# Fitting a helical minibinder to a Mesonia LysM domain-containing protein

A protein surface that mixes nonpolar side chains with exposed loop backbone poses a double problem. A binder must cover the greasy patches while supplying hydrogen-bond partners to the polar groups it removes from water. Here a 68-residue minibinder faced such a site on a LysM domain-containing protein from Mesonia. Every structure and binding outcome below was predicted by computation, not measured.

Target sequence: MKSFLFNKNKGVCLFDFEQTTAESNAQAIQNMRNLLNIHKMSIHDLNLELADGILTVYGEVNCQKTKEIVILLLGNAKGIACVNDKMSLYQELTNGPANANKPSQFYEITPTDNLKKIAKRFYGDESYIDKIINANKPLLTGPTDVFSGLVIRIPN

Starting binder sequence: QEKRRRREEFMNMAQFFEQQMQRAMQNMSKGDGADSKKEKKQLMRYLKRYFDAVMEYMKEQEKEEEEQ

Computed backbone of the complex, before any changes:
Amino acid sequence: MKSFLFNKNKGVCLFDFEQTTAESNAQAIQNMRNLLNIHKMSIHDLNLELADGILTVYGEVNCQKTKEIVILLLGNAKGIACVNDKMSLYQELTNGPANANKPSQFYEITPTDNLKKIAKRFYGDESYIDKIINANKPLLTGPTDVFSGLVIRIPN
Amino acid sequence: QEKRRRREEFMNMAQFFEQQMQRAMQNMSKGDGADSKKEKKQLMRYLKRYFDAVMEYMKEQEKEEEEQ
């Protein structure tokens, strides 16, 4: 089981996270399903469990990138502190090249960050901004689509 | 009935994003510091993208149903 930390005080509100009733959790889960649908995320047998800001994600996805984007789309919702990843890849991809399924590093954006600084930090060169943006679509669509507390993936 | 319920779910979602954008805009006009104002602008831009994604998704669902 892999766990990913998120900043529960930052992000887009998908639900009223101050209400913790069973009805509130069911609404939150439905909104999370709808968020994945509007971003065209392909995931089979999706199941979500939410308790006390901890989201557990089950399902089957076609590649490691899709798995990480699902985690980021849901984990960056305000009120989520942790995402437990219990997704699996399709069987035919488990025998593919190791690089295609290698996990990316997650990074929480700080108040002094911008994508140029992040690109320089991880790749030594500010020109790698587009690599980061493309690796995080649809979470990111341009260089100004970041804010403090947003967690992104840093592609290999 | 299911189509109508799903449309209402997505419309409610879009309204929820819009309300958050309005709240963020109101908080900017209260004279928050420059860093807080920038952060709120970034969040509003993010919320707008989610709002637009919901609206586009609903249009696509209506179009697919008409073609079937």

Each variant was made from the running best, initially the starting binder, and compared with it.

## K38R + E39D

In the binder's second helix, Lys38 had no steady partner, while Glu39 formed a salt bridge with target Lys10. The binder bearing K38R + E39D was predicted to stick far better than the starting design and became the running best.

Arg38 hydrogen-bonded to the backbone of target Pro111 and Asp113. Asp39 lay against target Phe147 and Ser148, hydrogen-bonding to the serine's backbone and side chain, while binder Asp35 took over the salt bridge. Better anchoring to the loops probably helped, but this variant could not separate the swaps.

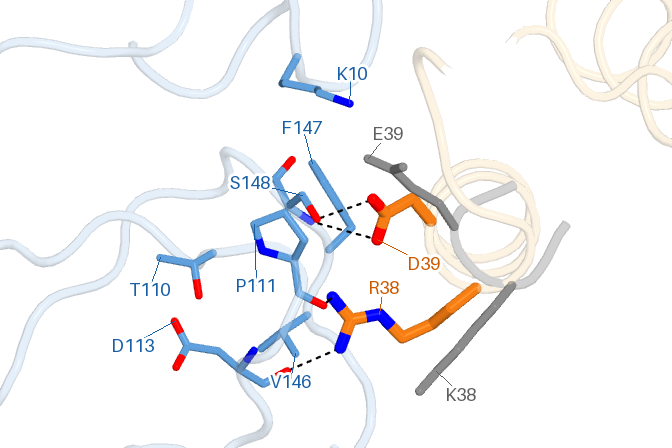
K38R + E39D, with old side chains gray, new ones orange, and target residues including Lys10, Asp113 and Ser148 blue. Here and below, any dashes link polar atoms that lie close in one sampled model; the text goes by what most predictions agree on, which may be fewer bonds.

## Q42W

Binder Gln42, in the second helix, hydrogen-bonded to the backbone of target Thr144 and touched Val146 and Phe147. Q42W gave a far looser predicted binder and was discarded. No reliable bound arrangement emerged, so it is only an inference that the rigid indole was too bulky beside this loop.

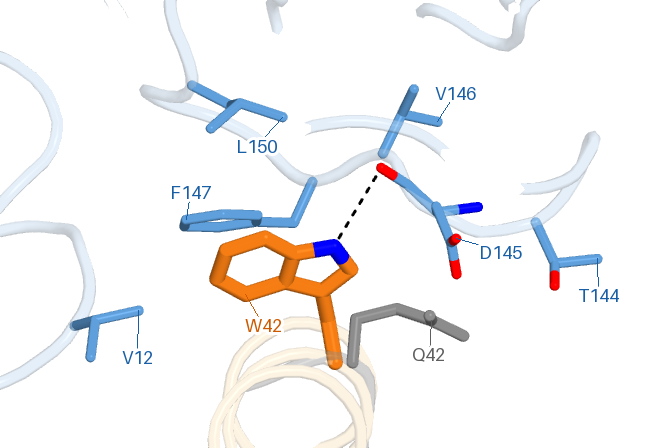
Q42W beside target Thr144, Asp145, Val146 and Phe147.

## Q20I + D39N

Binder Gln20, in the first helix, touched target Cys13 and hydrogen-bonded to its backbone, while binder Asp39 held target Phe147 and Ser148. Computed binding was greatly diminished by the pair, which was dropped.

The binder sat differently, with Ile20 against target Phe15 and Asn39 only grazing Cys13 and Leu14. Losing a polar group at position 20, the charge at 39, or both may have unseated it.

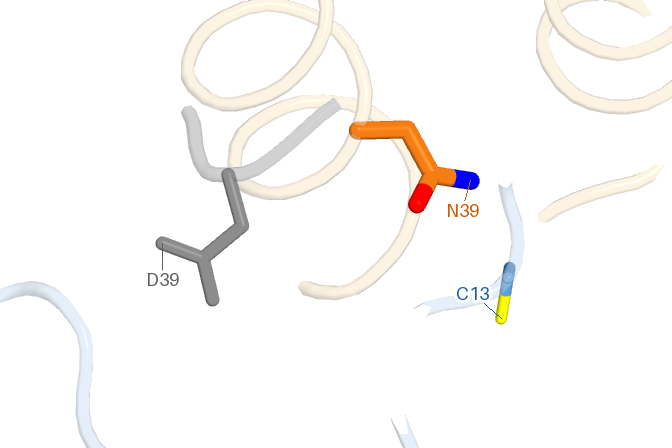
D39N near target Cys13, with the old binder laid onto the new pose.

## L43I

Binder Leu43, in the second helix, rested on target Val12. Applied to the running best, L43I favored predicted binding and was carried forward.

Ile43 met target Phe147, and binder Leu47 now covered target Val12, although binder Asp39 lost its hydrogen bond to the target's Ser148 side chain. Branching closer to the backbone apparently suited this nonpolar patch.

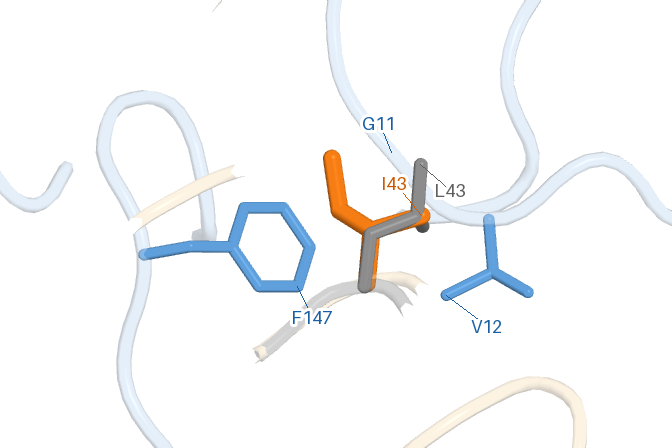
L43I among target Gly11, Val12 and Phe147.

## F16N + D35Y

Phe16, in the binder's first helix, covered target Cys13, Leu14 and Phe15, and Asp35, in a binder loop, paired with target Lys10. With both swapped, predicted binding went down sharply, and the variant was rejected.

The binder could not be placed with confidence. Replacing a broad nonpolar ring with a small amide is a plausible cause, though Tyr35 may have contributed.

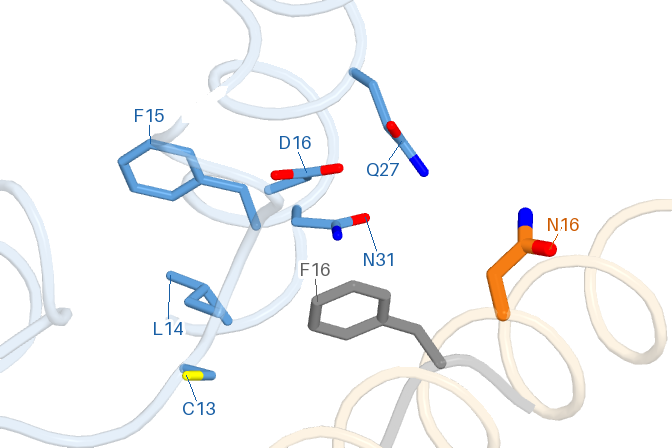
F16N near target Cys13, Leu14 and Phe15, with the variant laid onto the earlier pose.

## R5K

Binder Arg5, early in the first helix, made no lasting target contact. In modelled binding, R5K was neither a clear gain nor a loss, and it was not kept. Lys5 also found no partner, consistent with a charge-preserving swap outside the interface.

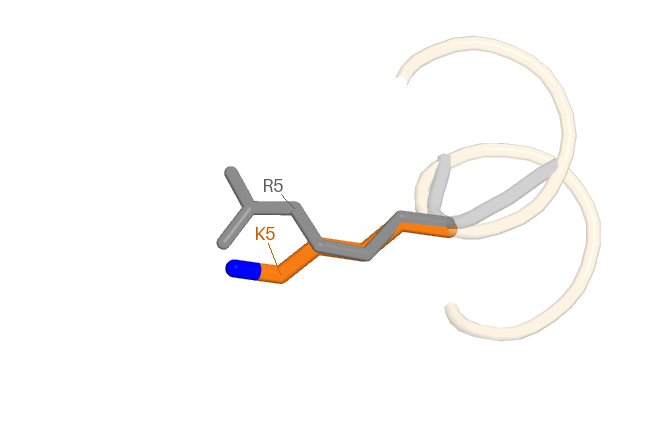
R5K, with no target residue near enough to draw.

## F16L + I43M

Binder Phe16 spanned target Cys13 through Phe15, and binder Ile43 touched target Phe147. The variant bearing F16L + I43M was expected to stick far worse than the running best and was set aside.

Leu16 no longer reached target Cys13. Met43 touched target Gly11 and Phe147, but binder Asp39 and Gln42 both lost contact with that ring. New contacts from binder Phe17 and Gln20 apparently could not offset poorer packing at one or both swapped sites.

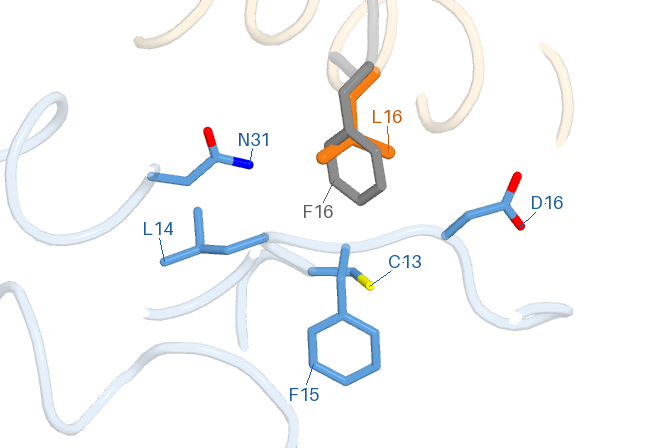
F16L beside target Cys13, Leu14 and Phe15.

## Q1S + Y57S

The binder's terminal Gln1 had no steady partner, whereas Tyr57, in its second helix, lay on target Asn37 and Ile38. The swaps produced a much looser computed binder and were not retained.

Ser1 remained free, and Ser57 scarcely reached target Ile38. Despite polar contacts gained elsewhere, the missing aromatic surface was probably costly, although Y57S was not tested alone.

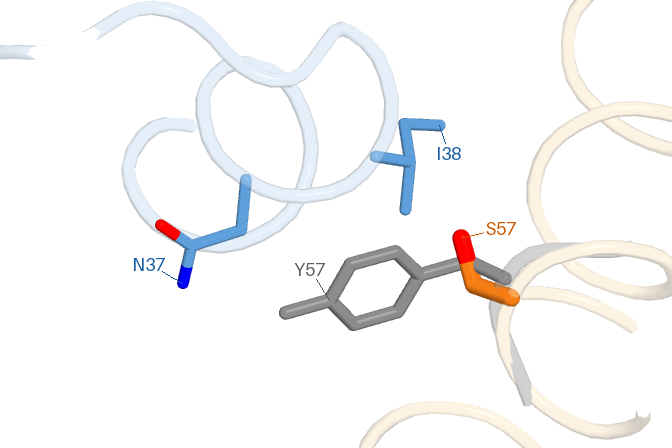
Y57S beside target Asn37 and Ile38.

## V54A

Binder Val54, in the second helix, also pressed on target Ile38. Predicted binding was diminished by V54A, so valine stayed.

Ala54 still touched that isoleucine, and binder Met13 shifted from target Leu35 to Ile38. A lone methyl group probably filled the space less well: a contact can persist while its quality declines.

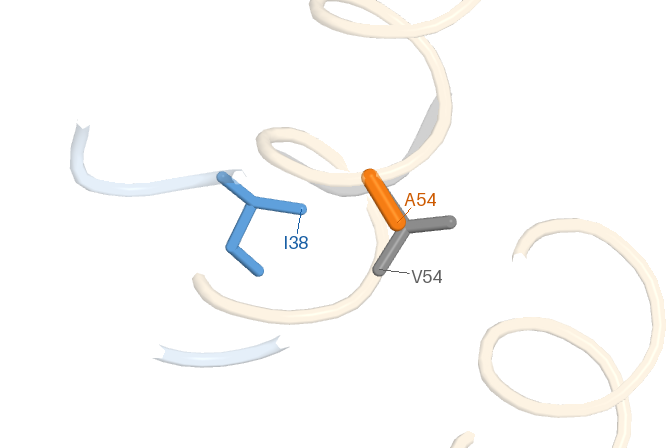
V54A next to target Ile38.

## R38K

In the running best, binder Arg38 hydrogen-bonded to the backbone of target Asp113. Restoring lysine was roughly binding-neutral in the prediction, and arginine was retained.

Lys38 made no steady contact, so the bond seemed dispensable. This points to E39D as the main source of the first gain, although the reversal was made with Ile43 already present.

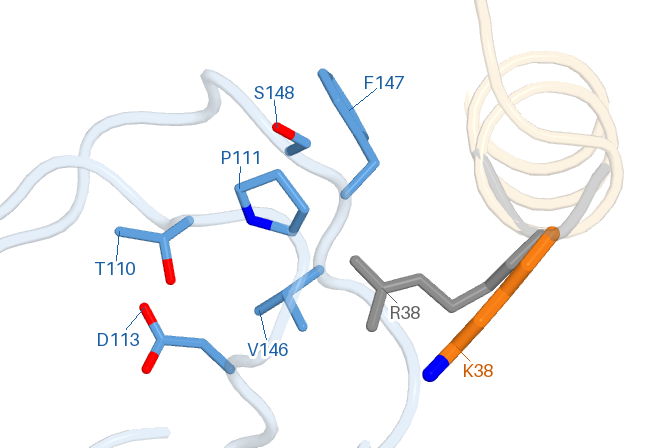
R38K near target Pro111, Asp113 and Ser148.

## Q42N

Binder Gln42 touched target Phe147 and bonded to the Thr144 backbone. With Q42N, predicted binding stayed about level, and the running best stood.

Asn42 gave up the ring contact but hydrogen-bonded to the backbone of target Thr144 and Val146. Binder Arg45 gained polar contacts with target Thr144 and Asp145, perhaps balancing the exchange.

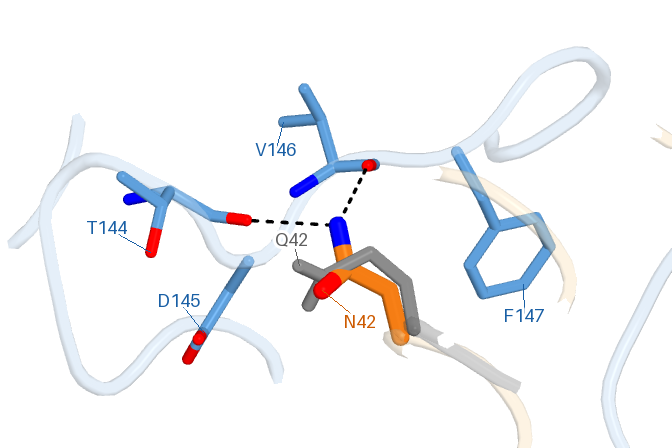
Q42N alongside target Thr144 through Phe147.

## Q42K

This swap put a charge in place of binder Gln42, the partner of target Thr144 and Phe147. For computed binding, Q42K was neither an evident advance nor a setback, so glutamine remained.

Lys42 touched target Phe147 and bonded to the Val146 backbone, and binder Arg45 again engaged the loop. The position seemed to accept slender or small polar side chains more readily than tryptophan.

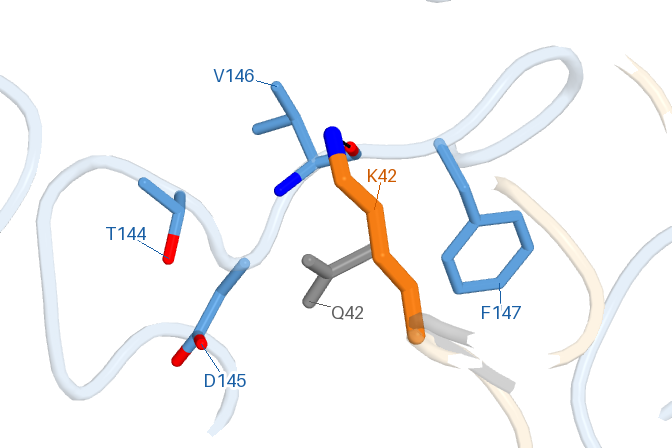
Q42K alongside target Thr144 through Phe147.

## E9N

Binder Glu9, in the first helix, touched and hydrogen-bonded to target Gln30. The binder bearing E9N was predicted to stick about as well as the running best and was not adopted. Asn9 kept the contact without the bond, suggesting that the bond added little.

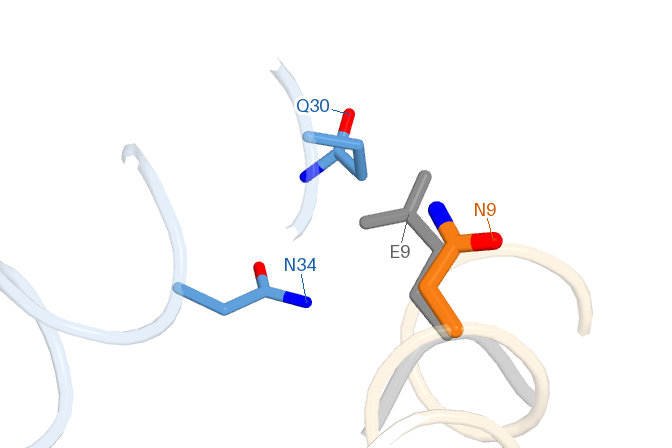
E9N near target Gln30 and Asn34.

## M13Y

Binder Met13, in the first helix, nestled against target Asn31, Asn34 and Leu35. M13Y gave about as tight a modelled binder as the running best, which kept its place.

Tyr13 preserved these contacts and hydrogen-bonded to the backbone of target Leu14 and Asn31. The new bonds may only have repaid the cost of stripping water from the hydroxyl.

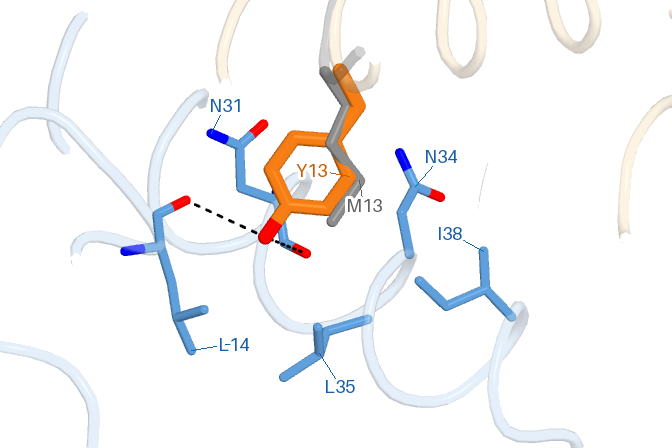
M13Y among target Leu14, Asn31, Asn34 and Leu35.

## D35L + Y50H

Binder Asp35 paired with target Lys10, while Tyr50, in the binder's second helix, contacted target Val12, Leu35 and His39. Predicted binding was essentially unaffected by the swaps, and neither was kept.

Leu35 of the binder lost the salt bridge and merely brushed target Ser148. His50 met target Leu14, Leu35 and His39, hydrogen-bonding to the last. Either both swaps were mild or their effects cancelled.

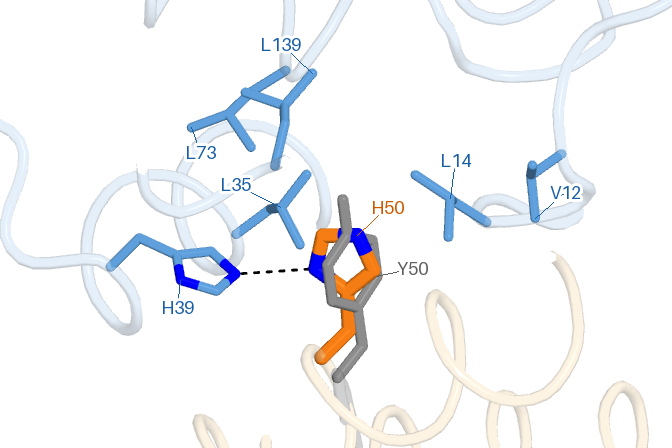
Y50H among target Val12, Leu14, Leu35 and His39.

## E9R + D39Q

Binder Glu9 engaged target Gln30, and binder Asp39 engaged target Phe147 and Ser148. Applied together, the swaps strongly disfavored predicted binding and were rejected.

Arg9 still touched target Gln30, without the hydrogen bond, and Gln39 kept the aspartate's contacts. Binder Asp35 lost its salt bridge, but both losses had been tolerated before, so the contacts do not explain the drop. Removing negative charge may have mattered.

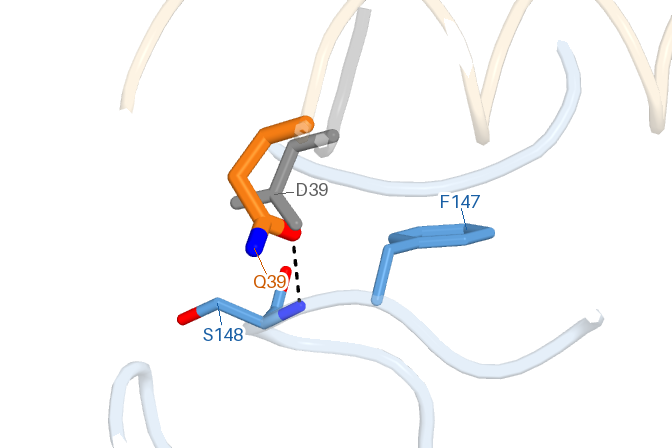
D39Q beside target Phe147 and Ser148.

## The final design and what the target favors

The overall best design carried K38R + E39D + L43I. Its interface was confidently modelled, and its predicted binding was far better than that of the starting design.

Final binder sequence: QEKRRRREEFMNMAQFFEQQMQRAMQNMSKGDGADSKRDKKQIMRYLKRYFDAVMEYMKEQEKEEEEQ

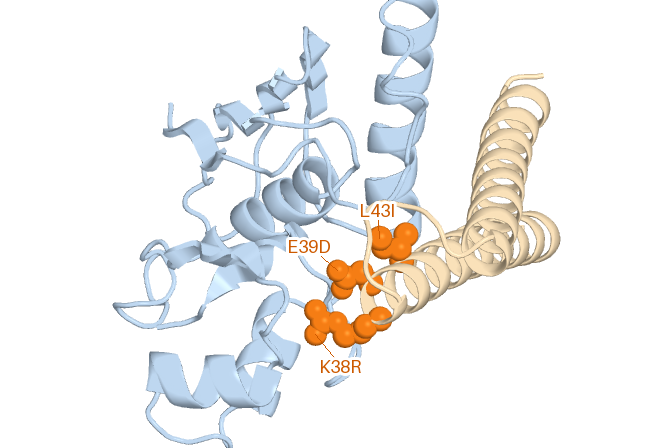
The final complex, with the target pale blue, the binder pale orange and the side chains changed by K38R + E39D + L43I as orange spheres.

The predictions favor substantial nonpolar side chains along both binder helices: Phe16 over target Cys13 through Phe15, Ile43 against target Phe147, and Val54 and Tyr57 around target Ile38. Beside the target loop from Thr144 to Ser148, they favor a short, acidic Asp39 and a modestly sized hydrogen-bond donor at binder position 42. Binder Tyr46 and Arg49 also held target loop backbone but were never varied, while positions 5, 9, 13 and 38 each tolerated a single swap.

The predictions argue against tryptophan at binder position 42, smaller side chains at 16, 54 and 57, and neutral amides at 39. The advice for 16, 39 and 57 is less certain because those positions were changed only in paired swaps.